Mutating an antibody Fv against a LysM domain-containing protein

The target was a LysM domain-containing protein, or possibly one domain of it: MRRYARSPVLRGGAHYGTSQGSRAIRSAIDRGSIRFDVFVTSRGDRLDAIAGRVYGDARLWWIIAAASGVGWGLQVPPGTRLRIPRDLSEVSEVAG

The starting Fv had a heavy chain (HC) and a light chain (LC), each numbered sequentially as shown: VH: EVQLVQSGAEVKKPGASVKVSCEASGYTFTDYIINWVRQATGQGPEWMGWMRPKYGDTGYAQKFQGRVTLTGDTSISTAYMELSSLRSEDTAVYYCARASEKAFYRSISSLGLWGRGTLVTVSS VL: DIVMTQSPSILSASVGDRVTITCRASQTIENYLAWYQQKPAEAPKLLIYKASTLQSGVPSRFSGSGSGTEFTLTISSLQPDDFGIYYCQQYFNYPFNFGQGTKVEIK

Predicted structure:
Amino acid sequence: MRRYARSPVLRGGAHYGTSQGSRAIRSAIDRGSIRFDVFVTSRGDRLDAIAGRVYGDARLWWIIAAASGVGWGLQVPPGTRLRIPRDLSEVSEVAG
Amino acid sequence: EVQLVQSGAEVKKPGASVKVSCEASGYTFTDYIINWVRQATGQGPEWMGWMRPKYGDTGYAQKFQGRVTLTGDTSISTAYMELSSLRSEDTAVYYCARASEKAFYRSISSLGLWGRGTLVTVSS
Amino acid sequence: DIVMTQSPSILSASVGDRVTITCRASQTIENYLAWYQQKPAEAPKLLIYKASTLQSGVPSRFSGSGSGTEFTLTISSLQPDDFGIYYCQQYFNYPFNFGQGTKVEIK
């Protein structure tokens, strides 16, 4: 499953596609087009480390930021609710 | 069959520590997050924290931060809760409880499977 | 911390009665609400999660409703096995607090 790998927005990381992609992801989550899980952060959690563990690619942290409505920082305070899209193909379809 | 088997009752003095074990059977231990919940007599349950067996990461209720340590041993499918600097108000039944669904990562969840509980009594 | 308030504290009912228990959250928890039943000397048993989803193996006379801050557990026709203490729990954010309980007892 490499659909996100064909999109510069998904492959290339956060800087250049994130405002457009972020809006699309948030809209898709609000309407139920992207399935996601929620968890609450602990001390020391970082979005890039989370993306690395979940997606195998730390550069995809902006997808988590967009889905969660958090700012464009990698460090996240403990107690923050994060939305983690389950299936990157669903993300690709709206942000691609 | 799917179950969580907890260690037996403990009697402790104030200032001591207690370590309660919770052995999982009938399912893949590393697939589900383990929570710990305590309940003093006549009171509602009180959530203490979670531990993910696969990687050993944890999250704690702030009330217990610094006193509780949640761990696991995947070789024997066992979770542990250690509570230090015990006080009389720590007297309670301590439960391990498994998340209802397999963890996608560290997903929040309701608690679908519970151990029988371990009574810990702290008295001077 | 999110405070969970249950009402009533004690509910006296007869077999066959329709029973309603209310749980209020001090701030929105969306639908991240679970209901548990606890009998004397037993661990809690999950009945309902995500506010309204019935746990596998739980009788269909149990139902849950609500979102945001107000939630309700309903037992449509009380059975002898249903007497005990009922707890709500929010799992929206730390700490994942329970309510103080509602005892359902024989009238």

All structures and effects on binding were computed by a model rather than measured.

The first variant combined Y to M at HC position 105, in CDR-H3, with Y to F at LC position 94, in CDR-L3. The modelled interface deteriorated sharply. In the starting design, HC Y105 lay against target F39, I50, R53 and V54, while LC Y94 rested on target V40 and hydrogen-bonded to its backbone. The variant could not be placed reliably on the target. Methionine lacks a broad ring to cover that largely nonpolar patch, and phenylalanine lacks a hydroxyl, so either mutation could have been responsible. The starting design remained the current lead.

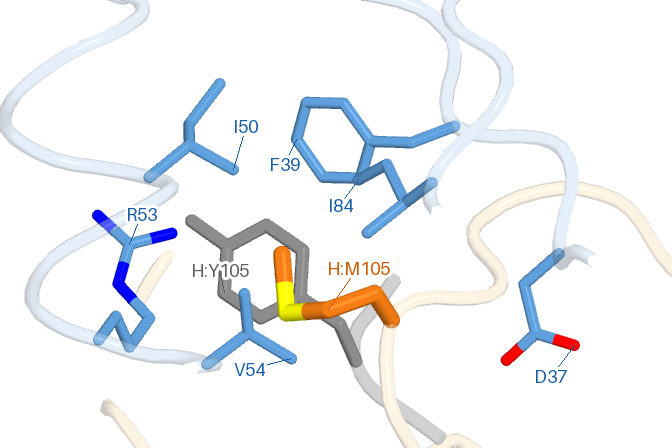
Y to M at HC position 105, with the old side chain in gray, the new one in orange and target residues, including F39, I50, R53 and V54, in blue. Each close-up shows one of several predicted models, with close polar atoms joined by dashes; some don't hold up in repeat predictions, and the text doesn't count them.

Changing Y to D at LC position 94 put the next variant far behind in the prediction. No dependable binding arrangement emerged. Aspartate is probably too short to reproduce the tyrosine's hydrogen bond to the backbone of target V40, and it would put a charge where a ring had covered the nonpolar valine.

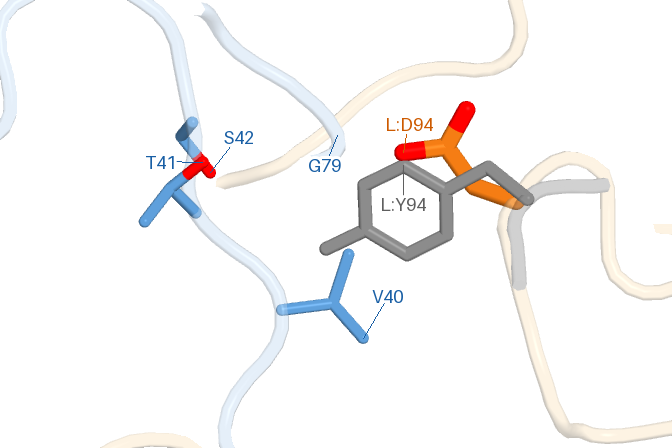
Y to D at LC position 94, with target V40, T41, S42 and G79.

With S to I at HC position 107, in CDR-H3, the modelled interface became much worse. The serine had sat against target D37 and formed a hydrogen bond with it, whereas the isoleucine variant had no trustworthy placement. A small hydroxyl suits a carboxylate neighbour, and a branched hydrocarbon probably crowded the site while removing that bond.

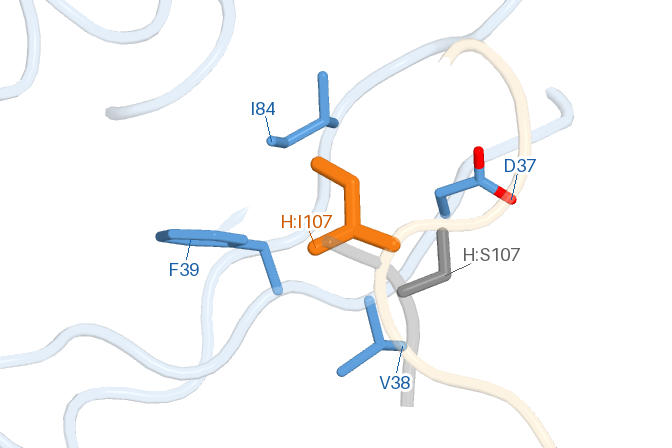
S to I at HC position 107, beside target D37, V38, F39 and I84.

A variant carrying F to E at LC position 92, in CDR-L3, came out far behind the current lead in the prediction. LC F92 had lain against target R81 and hydrogen-bonded to it through the binder's backbone. Glutamate might seem a natural partner for arginine, but no convincing complex was obtained. The ring's broad contact with the arginine apparently offered something that an opposite charge could not replace.

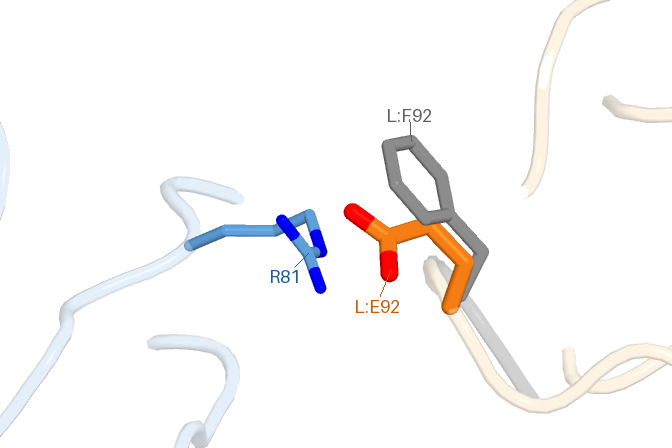
F to E at LC position 92 near target R81, with the variant overlaid on the earlier design's pose.

Mutating N to Q at LC position 93, also in CDR-L3, left the prediction about level. The asparagine had hydrogen-bonded to the backbone of target G79. The variant adopted a different pose, in which glutamine touched target G52, G56 and D57 and bonded to the backbone of target A58. The tie therefore did not show that the two amides were interchangeable at the original site, and the mutation was not kept.

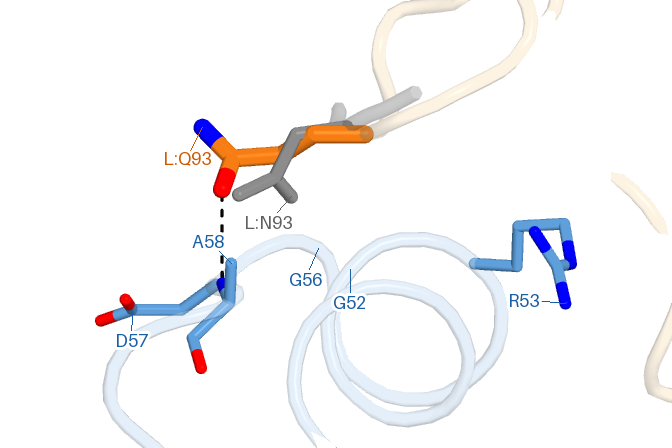
N to Q at LC position 93 with target G52, R53, G56, D57 and A58, the old binder overlaid on the new pose.

When S to D was tried at HC position 107, the modelled interface deteriorated greatly. The serine's hydrogen-bond partner was target D37, so the mutation would have brought like charges together, although the new complex was too uncertain to inspect. Taken with the isoleucine result, this suggested a need for a small, uncharged hydrogen-bond donor.

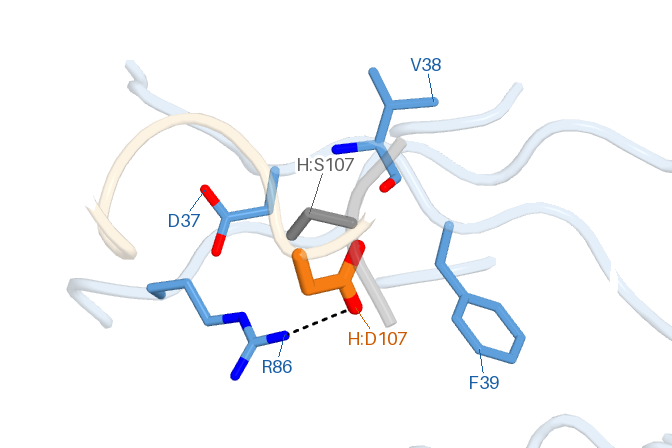
S to D at HC position 107, with target D37, V38, F39 and R86.

The next variant paired F to Y at HC position 104, in CDR-H3, with F to L at LC position 92, and it fell far behind in the prediction. HC F104 had nestled among target D37, V54, I84 and R86, and LC F92 had covered target R81. The variant found no reliable position. An added hydroxyl may have fitted poorly at the first site, or leucine may have been a poor substitute for a flat ring at the second, but the effects could not be separated.

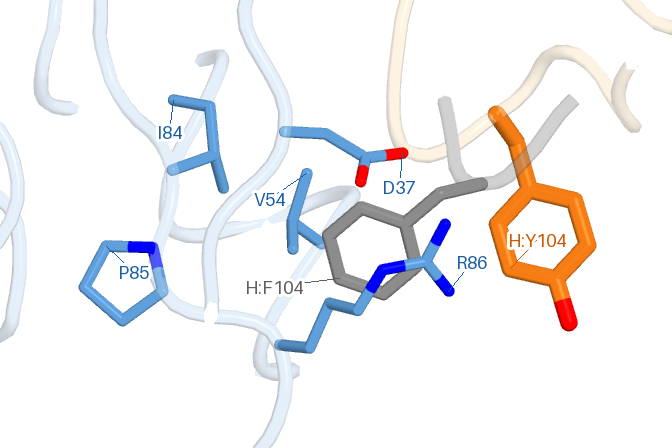
F to Y at HC position 104 among target D37, V54, I84, P85 and R86, with the variant overlaid on the earlier design's pose.

D to E at HC position 57, in CDR-H2, was combined with A to S at HC position 99, in CDR-H3. The modelled interface improved. HC D57 had made no lasting contact with the target, but HC E57 formed a salt bridge with target R53, plausibly because its extra methylene brought the carboxylate within reach. HC position 99 had no steady contact before or after. The bridge offered an explanation, though neither mutation was tested alone. Both were carried forward in the new current lead.

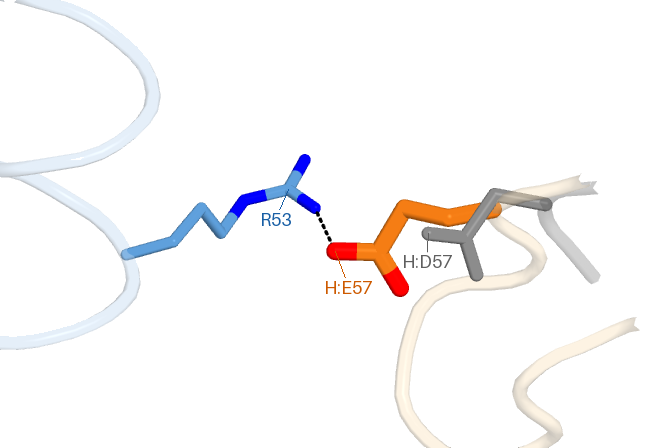
D to E at HC position 57, with target R53.

Y to I at HC position 105, together with F to E at LC position 92, left the following variant far behind this lead in the prediction. The mutations removed the rings that had met the target's F39, I50, R53 and V54 patch and its R81, and no credible pose remained. The LC mutation had already been very damaging alone, so this result said little about isoleucine itself.

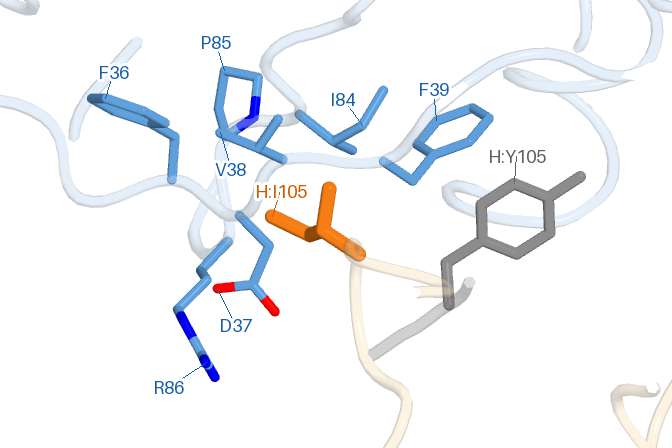
Y to I at HC position 105, with the variant overlaid on the earlier design's pose and target residues including D37, F39, I84 and R86.

After K to P at HC position 102, in CDR-H3, the prediction was essentially unchanged. Neither residue made steady contact with the target. Elsewhere, the salt bridge from HC E57 to target R53 and the hydrogen bond from HC R106 to target S42 disappeared. Their loss without a clear penalty was a reason not to credit the earlier gain wholly to that bridge. The proline was not retained.

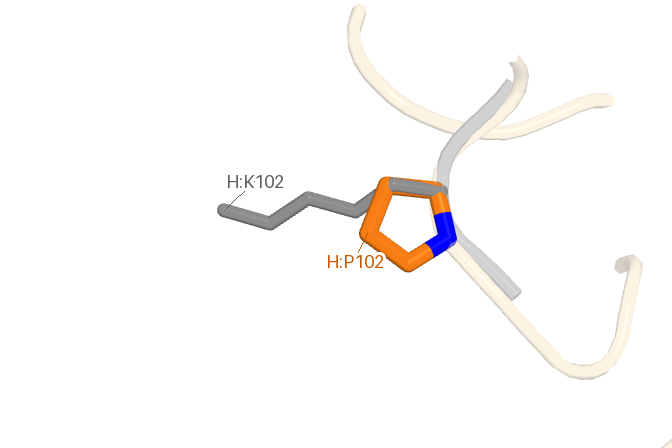
K to P at HC position 102, with no target residue near enough to draw.

Another variant joined Y to D at HC position 55, in CDR-H2, to N to E at LC position 93, and the modelled interface deteriorated severely. In the current lead, HC Y55 leaned on target R53 and LC N93 bonded to the backbone of target G79. The new contacts could not be established. Trading a ring for an acid beside arginine may have been costly, as at LC position 92, but so may replacing an amide that could donate a hydrogen bond.

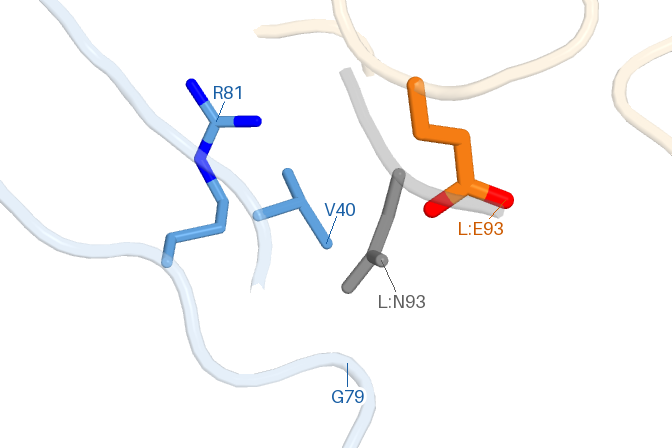
N to E at LC position 93, with target V40, G79 and R81.

The mutation F to V at LC position 96, in CDR-L3, came out far behind in the prediction. The phenylalanine had pressed against target V40, and with valine the binder's placement became uncertain. Both side chains are hydrophobic, so the ring's size and reach probably mattered, whether for meeting the target or for supporting the loop.

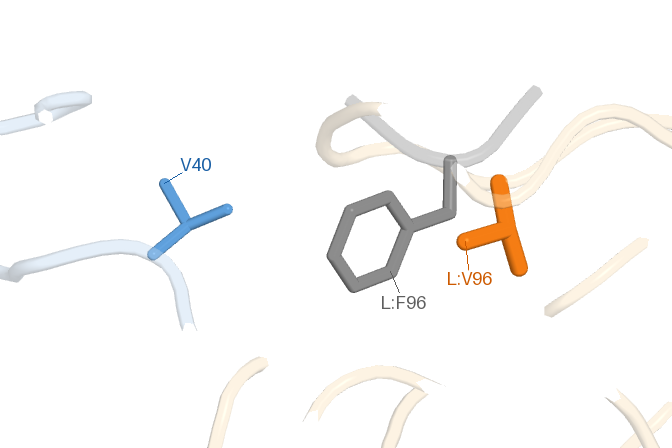
F to V at LC position 96, beside target V40.

With R to H at HC position 52, in CDR-H2, the variant came out ahead in the prediction. Neither the current lead's arginine nor the histidine touched the target steadily, so direct contacts did not explain the gain. In the starting design, however, HC R52 had been close to target R53, and a mostly neutral histidine may have eased lingering repulsion. Elsewhere, HC F104 gained contact with target F39, while HC R106 lost its hydrogen bond to target S42. This variant became the current lead.

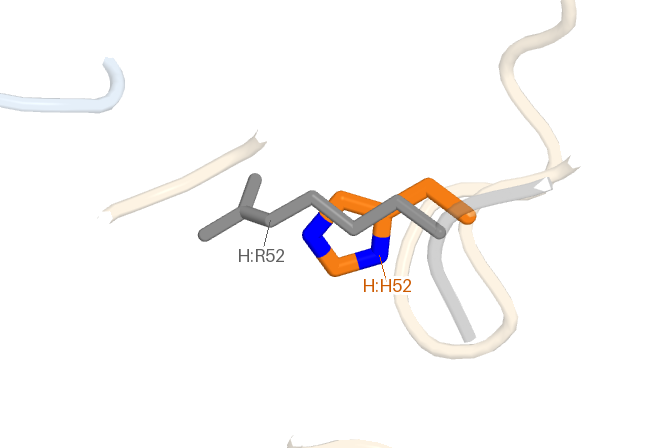
R to H at HC position 52, where no target residue lies close enough to be shown.

Changing S to A at HC position 110, in CDR-H3, made no appreciable difference to the modelled interface. Neither side chain engaged the target consistently, which suggested that this hydroxyl contributed little. The current lead kept its serine.

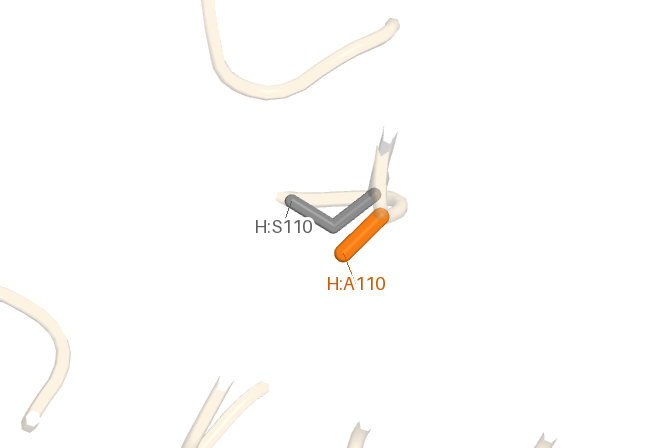
S to A at HC position 110, with no target residue within drawing range.

A variant with F to W at LC position 92 ran about even with the current lead in the prediction. Tryptophan preserved both the packing against target R81 and the backbone hydrogen bond, although a salt bridge from LC E30, in CDR-L1, to that arginine was lost. Alongside the glutamate and leucine variants, this was consistent with a preference for an aromatic ring. The larger ring brought no advantage and was not adopted.

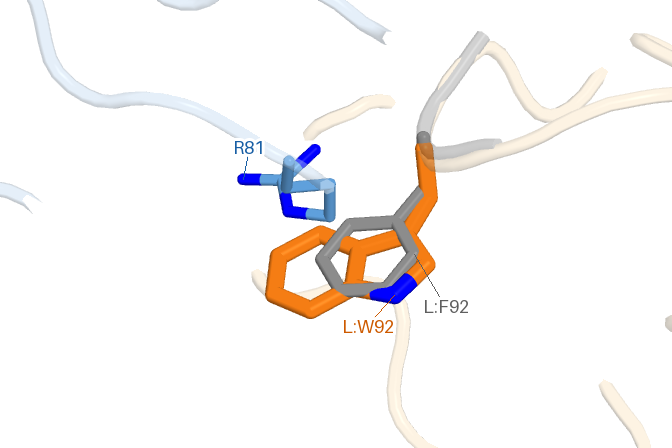
F to W at LC position 92, with target R81.

The best design came out far ahead of the start in the prediction, with a confidently modelled interface. It carried R to H at position 52, D to E at position 57 and A to S at position 99, all in the HC: VH: EVQLVQSGAEVKKPGASVKVSCEASGYTFTDYIINWVRQATGQGPEWMGWMHPKYGETGYAQKFQGRVTLTGDTSISTAYMELSSLRSEDTAVYYCARSSEKAFYRSISSLGLWGRGTLVTVSS VL: DIVMTQSPSILSASVGDRVTITCRASQTIENYLAWYQQKPAEAPKLLIYKASTLQSGVPSRFSGSGSGTEFTLTISSLQPDDFGIYYCQQYFNYPFNFGQGTKVEIK

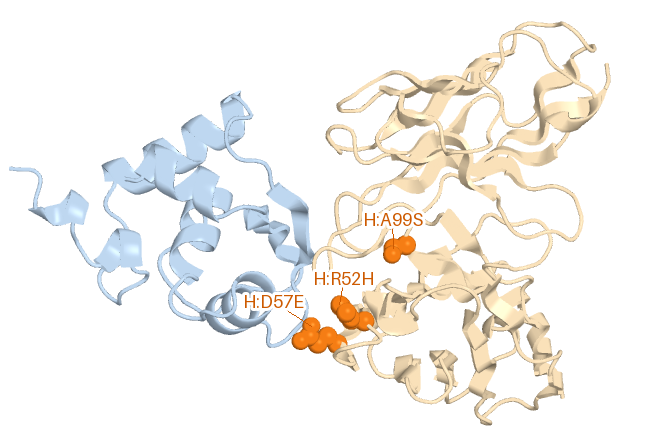
The final complex, with the target in pale blue, the binder in pale orange and side chains that differ from the start as orange spheres.

Overall, the predictions favored a binder whose CDR-H3 and CDR-L3 covered the target strand from D37 to V40. Aromatic HC F104 and Y105 met target F39 and the surrounding surface, and small, polar HC S107 bonded to target D37. HC I108 paired backbone to backbone with target V38, and HC R106 formed a salt bridge with target D45, though neither binder residue was varied. In the LC, the preferred residues were Y94 and F96 against target V40, and phenylalanine or tryptophan at position 92 against target R81.

Around target R53, the predictions favored a CDR-H2 with tyrosine at HC position 55, histidine rather than arginine at 52, and glutamate at 57, which was tested only together with serine at 99. They argued against bulk or negative charge at HC position 107, against shrinking LC F96, and against replacing interface rings with acids, even beside a target arginine.